# Nanobody designs against a bacterial hydrogenase nickel incorporation protein

Target sequence: MHEASLMDSLMFAINQSARAHGAKRVKWVRVRIGAHCHLSAAHLQHHYDEAAAGTVAEGAQLEIIQDDNETSPHADIVVLDSLEIETD

Starting nanobody (numbered sequentially, not by an antibody scheme): QVQLQESGGGLVQAGGSLTLSCAVSGLTSSIGTMGWFRQAPGKEREFVAAITWRSGRTYYTDSVKGRFTISRDNAKNTVFLQMNSLKPEDTAVYYCAALGIYNRGGYSRLGNYDYWGQGTQVTVSS

Backbone model:
Amino acid sequence: MHEASLMDSLMFAINQSARAHGAKRVKWVRVRIGAHCHLSAAHLQHHYDEAAAGTVAEGAQLEIIQDDNETSPHADIVVLDSLEIETD
Amino acid sequence: QVQLQESGGGLVQAGGSLTLSCAVSGLTSSIGTMGWFRQAPGKEREFVAAITWRSGRTYYTDSVKGRFTISRDNAKNTVFLQMNSLKPEDTAVYYCAALGIYNRGGYSRLGNYDYWGQGTQVTVSS
């Protein structure tokens, strides 16, 4: 799966969840990188900063978990594990 | 609701400069990105430049890089497009647009923008 495609899916999930909860800002995001994604944490962080610019998720602290389970049904994707939002 | 009003258009000679303004009012907390688009006679509306509301990141279509500068005055809720070294090909109606904060879509895709101004004419004579 192409890196741009992985980021699109991740950002859709984050923004959809933020909208559903009326978030003013996303403060923190935990993501899980599948074993077959071949994507470093540093590379993911860079793509996230670019993709999140202009959205409610801009500037969120990113916690990245490298999942080494090669038999996982999620081995080929980046999964939104959880997020923390700010509301007023 | 967000309301956008462009100003600063006009007639200018090739090589000249012009600054467009976009006054932003209403629910500005819902804005993620501001964009400028343009539409020449008989052509489709096309992306020119964008600026992210909170972080100030800027983006430009290739044909205007180095000639146009998008900027924002946070205190006045105003977005500017400084156009230098203008060419006859820059002749168009210029539109200001706003992209919502929850929209993950591309800043260059006009279909993603929720709010639009009425447009201001820029005419560059040879």

All structures and binding outcomes here are computational predictions, and none comes from an assay.

## CDR3 and the surface around the target's V56 and N15

The first design carried I101M in CDR3, and the predicted consequence was stronger binding. I101 had rested against the target's T55 and V56, with a backbone-to-backbone hydrogen bond to V56. The more flexible, unbranched methionine kept both interactions with V56 but left T55. Elsewhere, the binder's R109 gained a salt bridge to the target's D8, while its R57 let go of the target's D49 and A53. The benefit may therefore have come from a small resettling of the interface. M101 was carried forward.

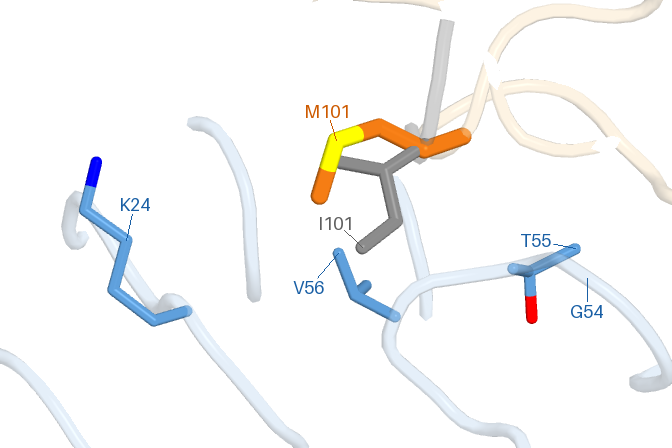
I101M near the target's K24, G54, T55 and V56, with the old side chain gray, the new one orange and target residues blue. Here and below, any dashes link polar atoms that lie close in one sampled model; a bond that most other predictions lack is treated as absent in the text.

With L99R, R104S and N112K added in CDR3, the modelled affinity was higher than that of the best design so far. L99 had had no steady partner, whereas arginine hydrogen-bonded to the backbone of the target's A53. Position 104 traded contact with the target's D8 for contact with M11, and position 112 stayed out of the interface. The binder's T33 gained a hydrogen bond to the target's G54 backbone, and its R54 came close to the target's R25. Bonds from the binder's N103 and R109 to the target's N15 and D8, respectively, were lost. Better anchoring to the target's A53–G54 loop plausibly helped, though no one mutation could be credited. All three were kept.

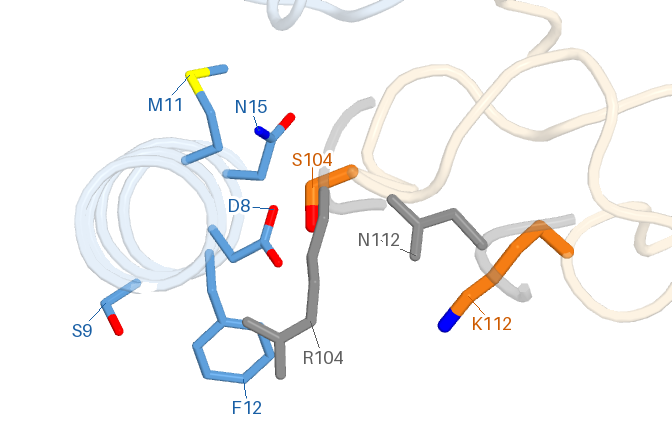
R104S and N112K, shown with the target's D8, M11, F12 and N15.

For the binder carrying T33R in CDR1 with Y102L and S104K in CDR3, predicted association was strongly disfavored relative to the best design so far. No reliable pose emerged. T33 had bonded to the target's G54, and S104 had touched M11. Y102 had lain against the target's A18, R19 and V56 while hydrogen-bonding to the A23 backbone, a bond that leucine's side chain cannot make.

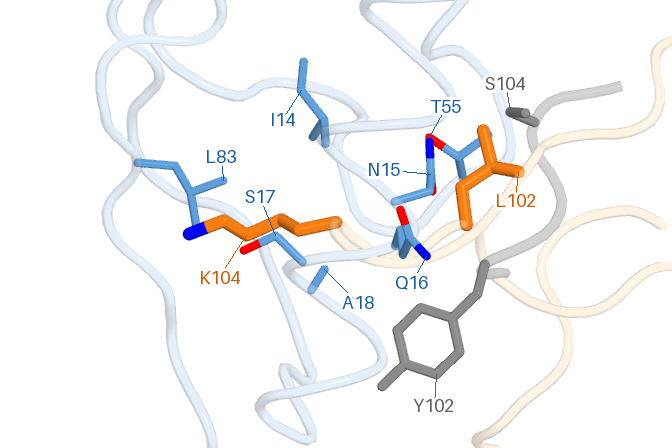
Y102L and S104K, laid onto the earlier design's pose near the target's N15, A18 and T55.

The R99H, M101Y and Y102T variant should, by prediction, bind far less tightly than the best design so far. It too could not be placed with confidence. The mutations replaced the arginine bonded to the target's A53 and both side chains resting on V56, probably too much of the core to change at once.

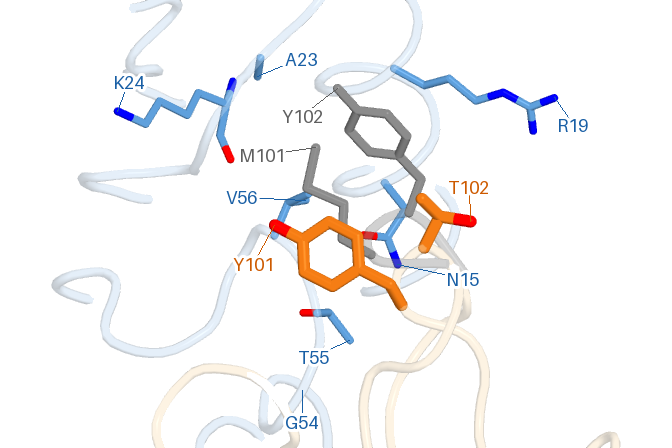
M101Y and Y102T near the target's N15, R19, K24 and V56.

Computed affinity following Y107F and R109D, both in CDR3, turned out higher. Y107 had made no lasting contact, but phenylalanine settled against the target's A53, whose methyl group suits a nonpolar ring. Position 109 had no steady partner before or after. The target's N15 also gained hydrogen bonds from the binder's Y102 backbone and from S104. The design, with both mutations, became the best so far.

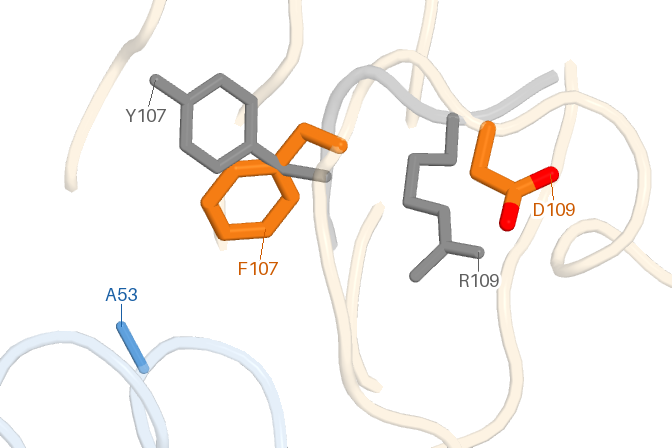
Y107F and R109D, shown with the target's A53.

S29T in CDR1, together with S104R and F107W, may render the binder much less potent than the best design so far, according to the prediction. Position 29 lost its faint touch on the target's K24. R104 formed a salt bridge with the target's D8 and lay against M11 and F12, but N15 lost its bonds to both position 104 and the binder's Y102. The larger W107 did not hold the target's A53. The salt bridge, and a regained bond from the binder's R57 to the target's D49, apparently did not compensate.

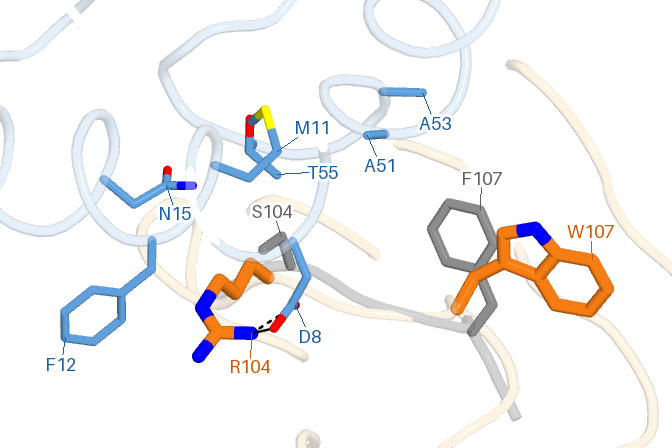
S104R and F107W near the target's D8, M11, F12, N15 and A53.

## The CDR loops along the target's A53–E58 segment and R25

The predicted consequence of S29E, with R54H and R57Q in CDR2, was greatly weakened binding. E29 had no steady contact, H54 gave up the arginine's packing against the target's R25, and Q57 only grazed the target's A53, where R57 had also grazed D49. The binder's T33 and S104 lost their hydrogen bonds to the target's G54 and N15, suggesting a disturbance beyond the mutated sites.

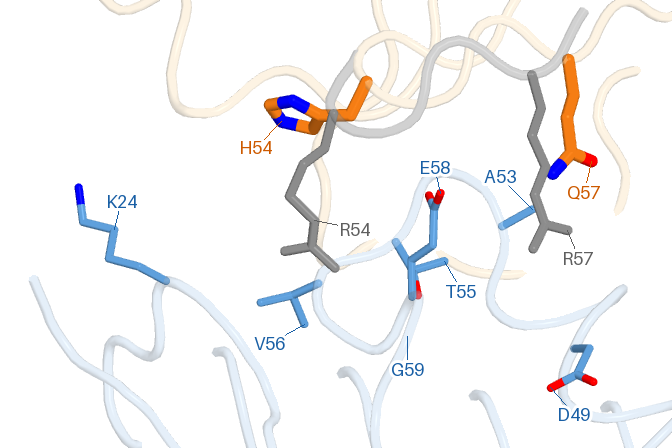
R54H and R57Q near the target's K24, D49, A53 and E58.

The R99T variant's modelled affinity was far lower than that of the best design so far. By then R99 only brushed the target's A53, G54 and T55, yet the short threonine lost more than this contact. The hydrogen bond to the target's G54 and both bonds to N15 disappeared. New bonds from the binder's R57 and N103 to the target's D49 and R19, respectively, did not make up for them. Arginine may have supported the arrangement of the binding loops.

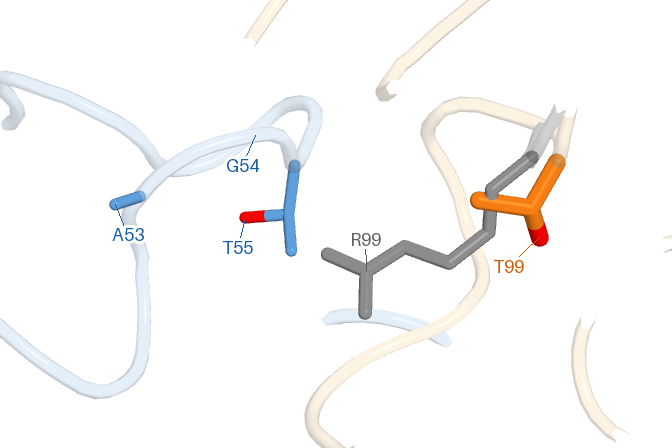
R99T beside the target's A53, G54 and T55.

For the binder carrying S29Y and G32A in CDR1 and T52W in CDR2, association was predicted to be heavily disfavored, and no dependable pose was found. S29 and G32 had only skimmed the target's K24 and G54, while T52 had sat against A53 and G54. All three mutations added bulk, and tryptophan may have been especially hard to fit against that loop.

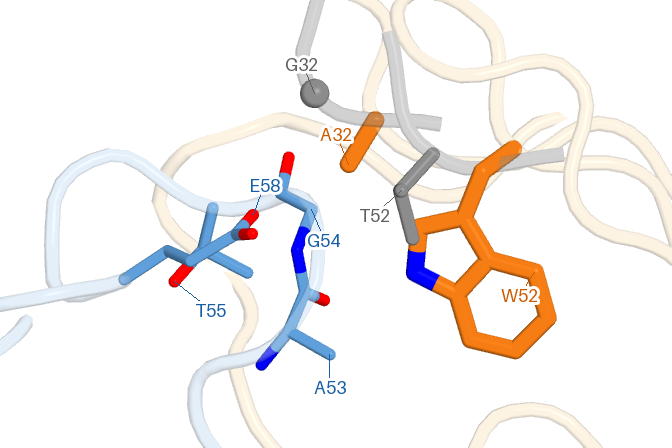
T52W and G32A near the target's A53, G54, T55 and E58.

The R54E and Y102F variant was expected to bind far less tightly than the best design so far. Glutamate removed a like-charge pairing with the target's R25, but formed no salt bridge in its place. F102 still lay against the target's A18, R19 and V56, but lacked the hydroxyl to bond with A23, and its backbone bond to N15 was gone as well. The binder's T33 and M101 also lost the target's G54 and K24, while its R57 regained the bond to the target's D49.

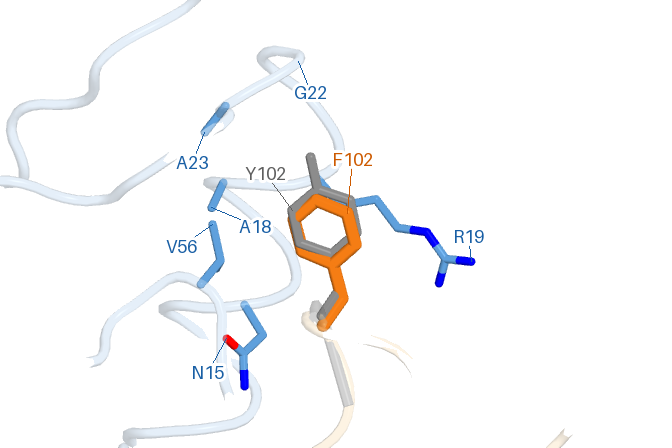
Y102F near the target's N15, A18, R19, A23 and V56.

Computed affinity following G32N turned out much lower. Asparagine pressed against the target's G54, which glycine had scarcely reached. However, the binder lost T33's bond to that residue, T52's packing on the target's A53 and M101's backbone bond to the target's V56. A side chain here seemed to push the target loop away from its other partners.

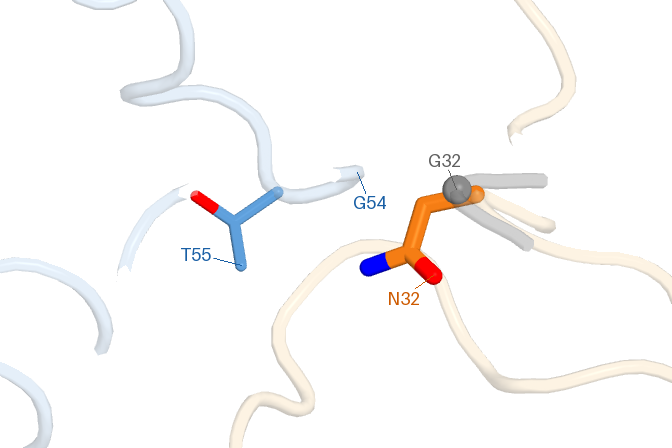
G32N beside the target's G54 and T55.

G32A with Y102H may leave the binder far less potent, as modelled, than the best design so far. Its pose was uncertain. Alanine added a methyl group near the target's G54, and the shorter, more polar histidine probably could not both cover the target's A18, R19 and V56 and reach A23 as tyrosine had.

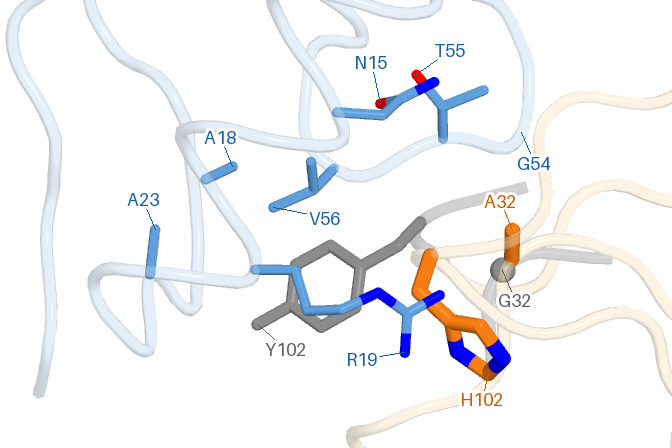
Y102H and G32A, laid onto the earlier design's pose near the target's A18, R19, A23, G54 and V56.

The predicted consequence of T52R and Y102E was much weaker binding, with no credible pose. Both mutations put a charge where a neutral residue had packed, against the target's A53 and G54 in one case and A18, R19 and V56 in the other. Any attraction between glutamate and R19 seemed insufficient.

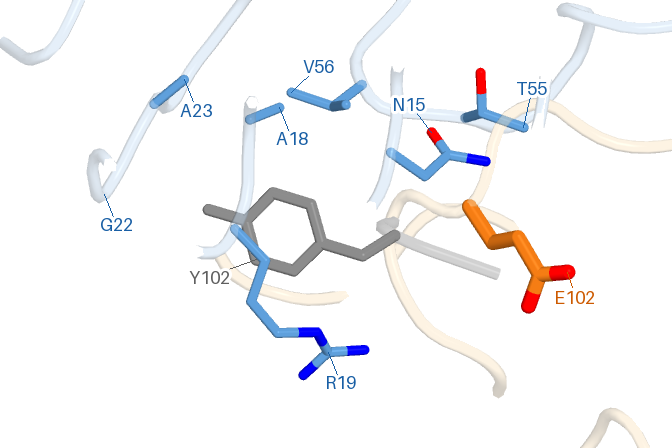
Y102E, laid onto the earlier design's pose near the target's A18, R19, A23 and V56.

The G32D and R57K variant's computed affinity was far below that of the best design so far, and its placement was unresolved. R57 had been only marginally in touch with the target's D49 and A53, and lysine preserved its charge. Aspartate beside the target's G54 was the likelier culprit, given G32N, though it was not tested alone.

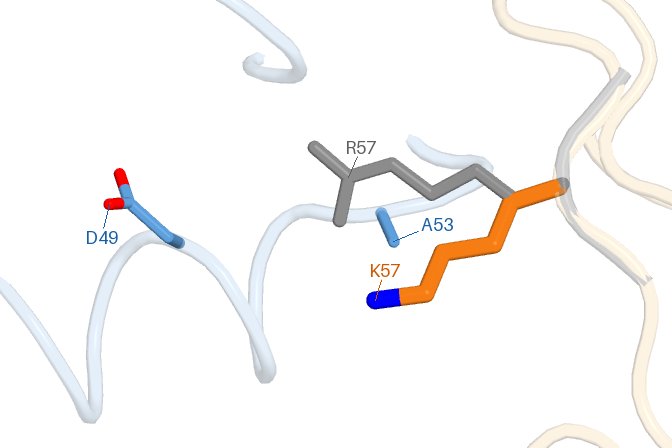
R57K, laid onto the earlier design's pose near the target's D49 and A53.

## Side chains facing the target's helix, loops and strand

For the binder carrying G32P and S104Y, predicted association was disfavored relative to the best design so far. Proline packed against the target's G54 and T55, and tyrosine covered M11, F12 and N15 without serine's hydrogen bond. The binder's R99 gained a bond to the target's G54, and its Y102 gained packing on the target's A23. Against that, the binder's backbone bonds to the target's V56 and N15 were lost, as was F107's contact with the target's A53. Broader packing apparently did not replace those anchors.

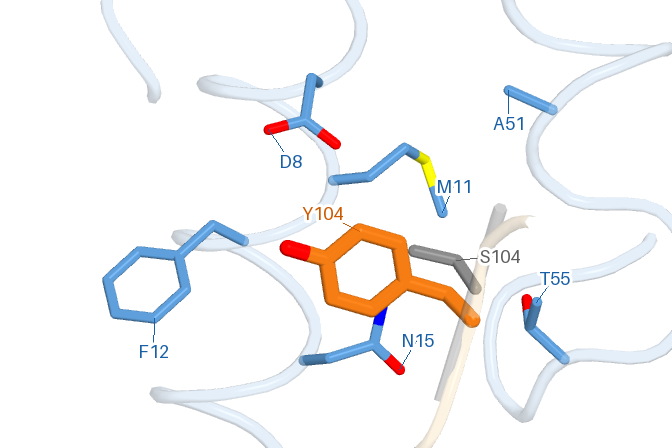
S104Y near the target's M11, F12 and N15.

The variant with T33Y and, in CDR2, Y59F should bind much less tightly than the best design so far, as computed. Y33 rested on the target's G54 instead of hydrogen-bonding to it, and F59 lost a light touch on the target's A53. Both bonds to the target's N15 and the binder's F107 contact went too, perhaps because the larger ring at position 33 shifted the binder.

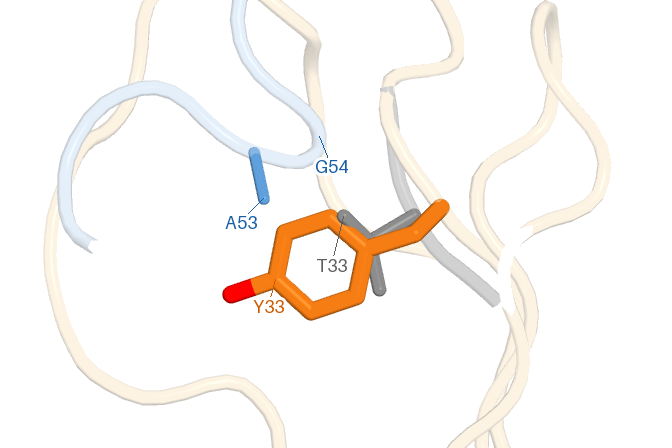
T33Y beside the target's A53 and G54.

Modelled affinity following R54Y turned out far lower. Tyrosine lost the contact with the target's R25, as histidine and glutamate had, and nothing else changed among the contacts. Arginines can stack despite their like charges, which might explain the preference, but the contacts did not fully account for so large a drop.

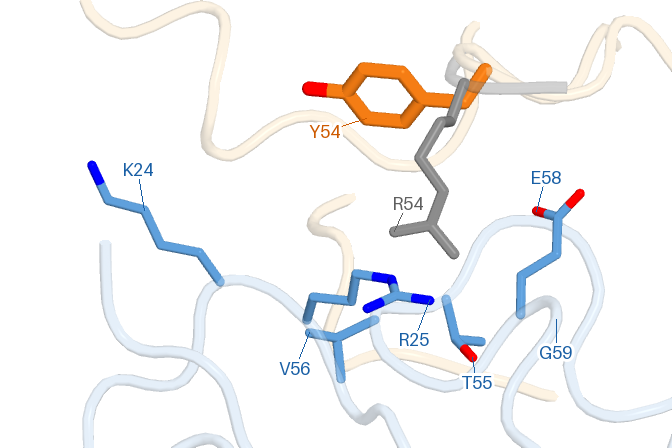
R54Y near the target's K24, R25 and E58.

T52V, N103R and S104A may make the binder much less potent than the best design so far, by prediction. Valine kept threonine's packing on the target's A53 and G54. R103 remained peripheral and no longer brushed the target's N15 or R19, while A104 had no hydroxyl for N15 and only grazed M11. The binder's T33, R54 and M101 also lost the target's G54, R25 and K24, respectively, so no single cause stood out.

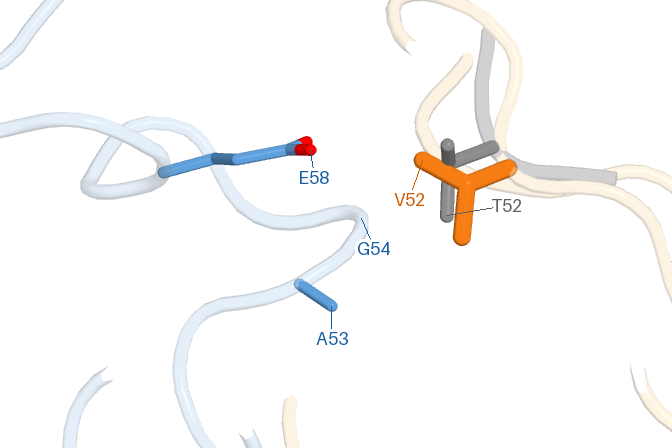
T52V near the target's A53, G54 and E58.

The predicted consequence of T33Q and Y102K was sharply weakened binding, without a trustworthy pose. Glutamine lengthened the side chain that had bonded to the target's G54. Lysine replaced the tyrosine ring with a positive charge that the target's R19 would probably repel.

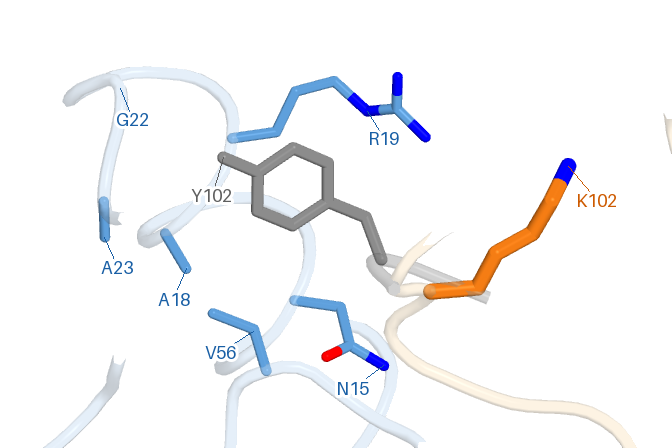
Y102K, laid onto the earlier design's pose near the target's A18, R19, A23 and V56.

## The binder and its interface

The best design overall carried L99R, I101M, R104S, Y107F, R109D and N112K, all in CDR3. It was predicted to bind far better than the starting nanobody, with a confidently modelled interface.

Final sequence: QVQLQESGGGLVQAGGSLTLSCAVSGLTSSIGTMGWFRQAPGKEREFVAAITWRSGRTYYTDSVKGRFTISRDNAKNTVFLQMNSLKPEDTAVYYCAARGMYNSGGFSDLGKYDYWGQGTQVTVSS

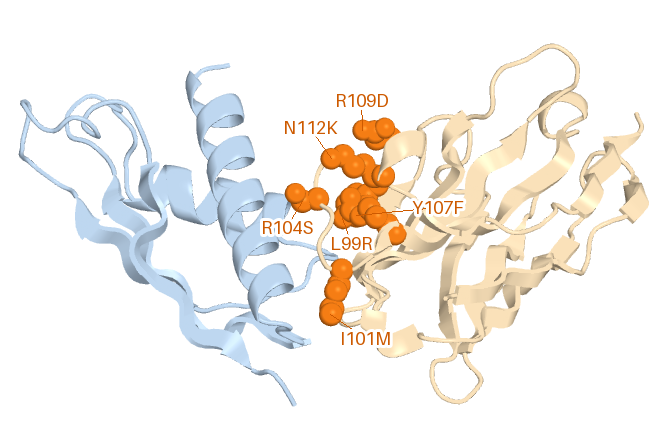
The final complex, with the target pale blue, the binder pale orange and side chains that differ from the start as orange spheres.

The predictions favored a binder that gripped the target's A53–V56 loop and the helix bearing N15 together. On the loop, that meant methionine at binder position 101, packing on V56 and nearby K24 and pairing with V56's backbone. It also meant threonine at 33 for the bond to G54, a compact residue at 52, phenylalanine at 107 against A53, and arginine at 99 in support.

On the helix side, they favored tyrosine at binder position 102, with its ring against the target's A18, R19 and V56 and its hydroxyl bonded to A23. Serine at 104 completed the hydrogen bonding to the target's N15. At the edge, the binder's R54 was preferred against the target's R25, and its S55, never varied, bonded to the target's E58.

The predictions argued against any side chain at binder position 32, added bulk at 33 or 52, replacing Y102, or trading the bonds to the target's N15 for a salt bridge with D8. Only the binder's G32, R54 and R99 had these preferences shown by unfavorable single mutations, so most of the rest was inferred from combinations.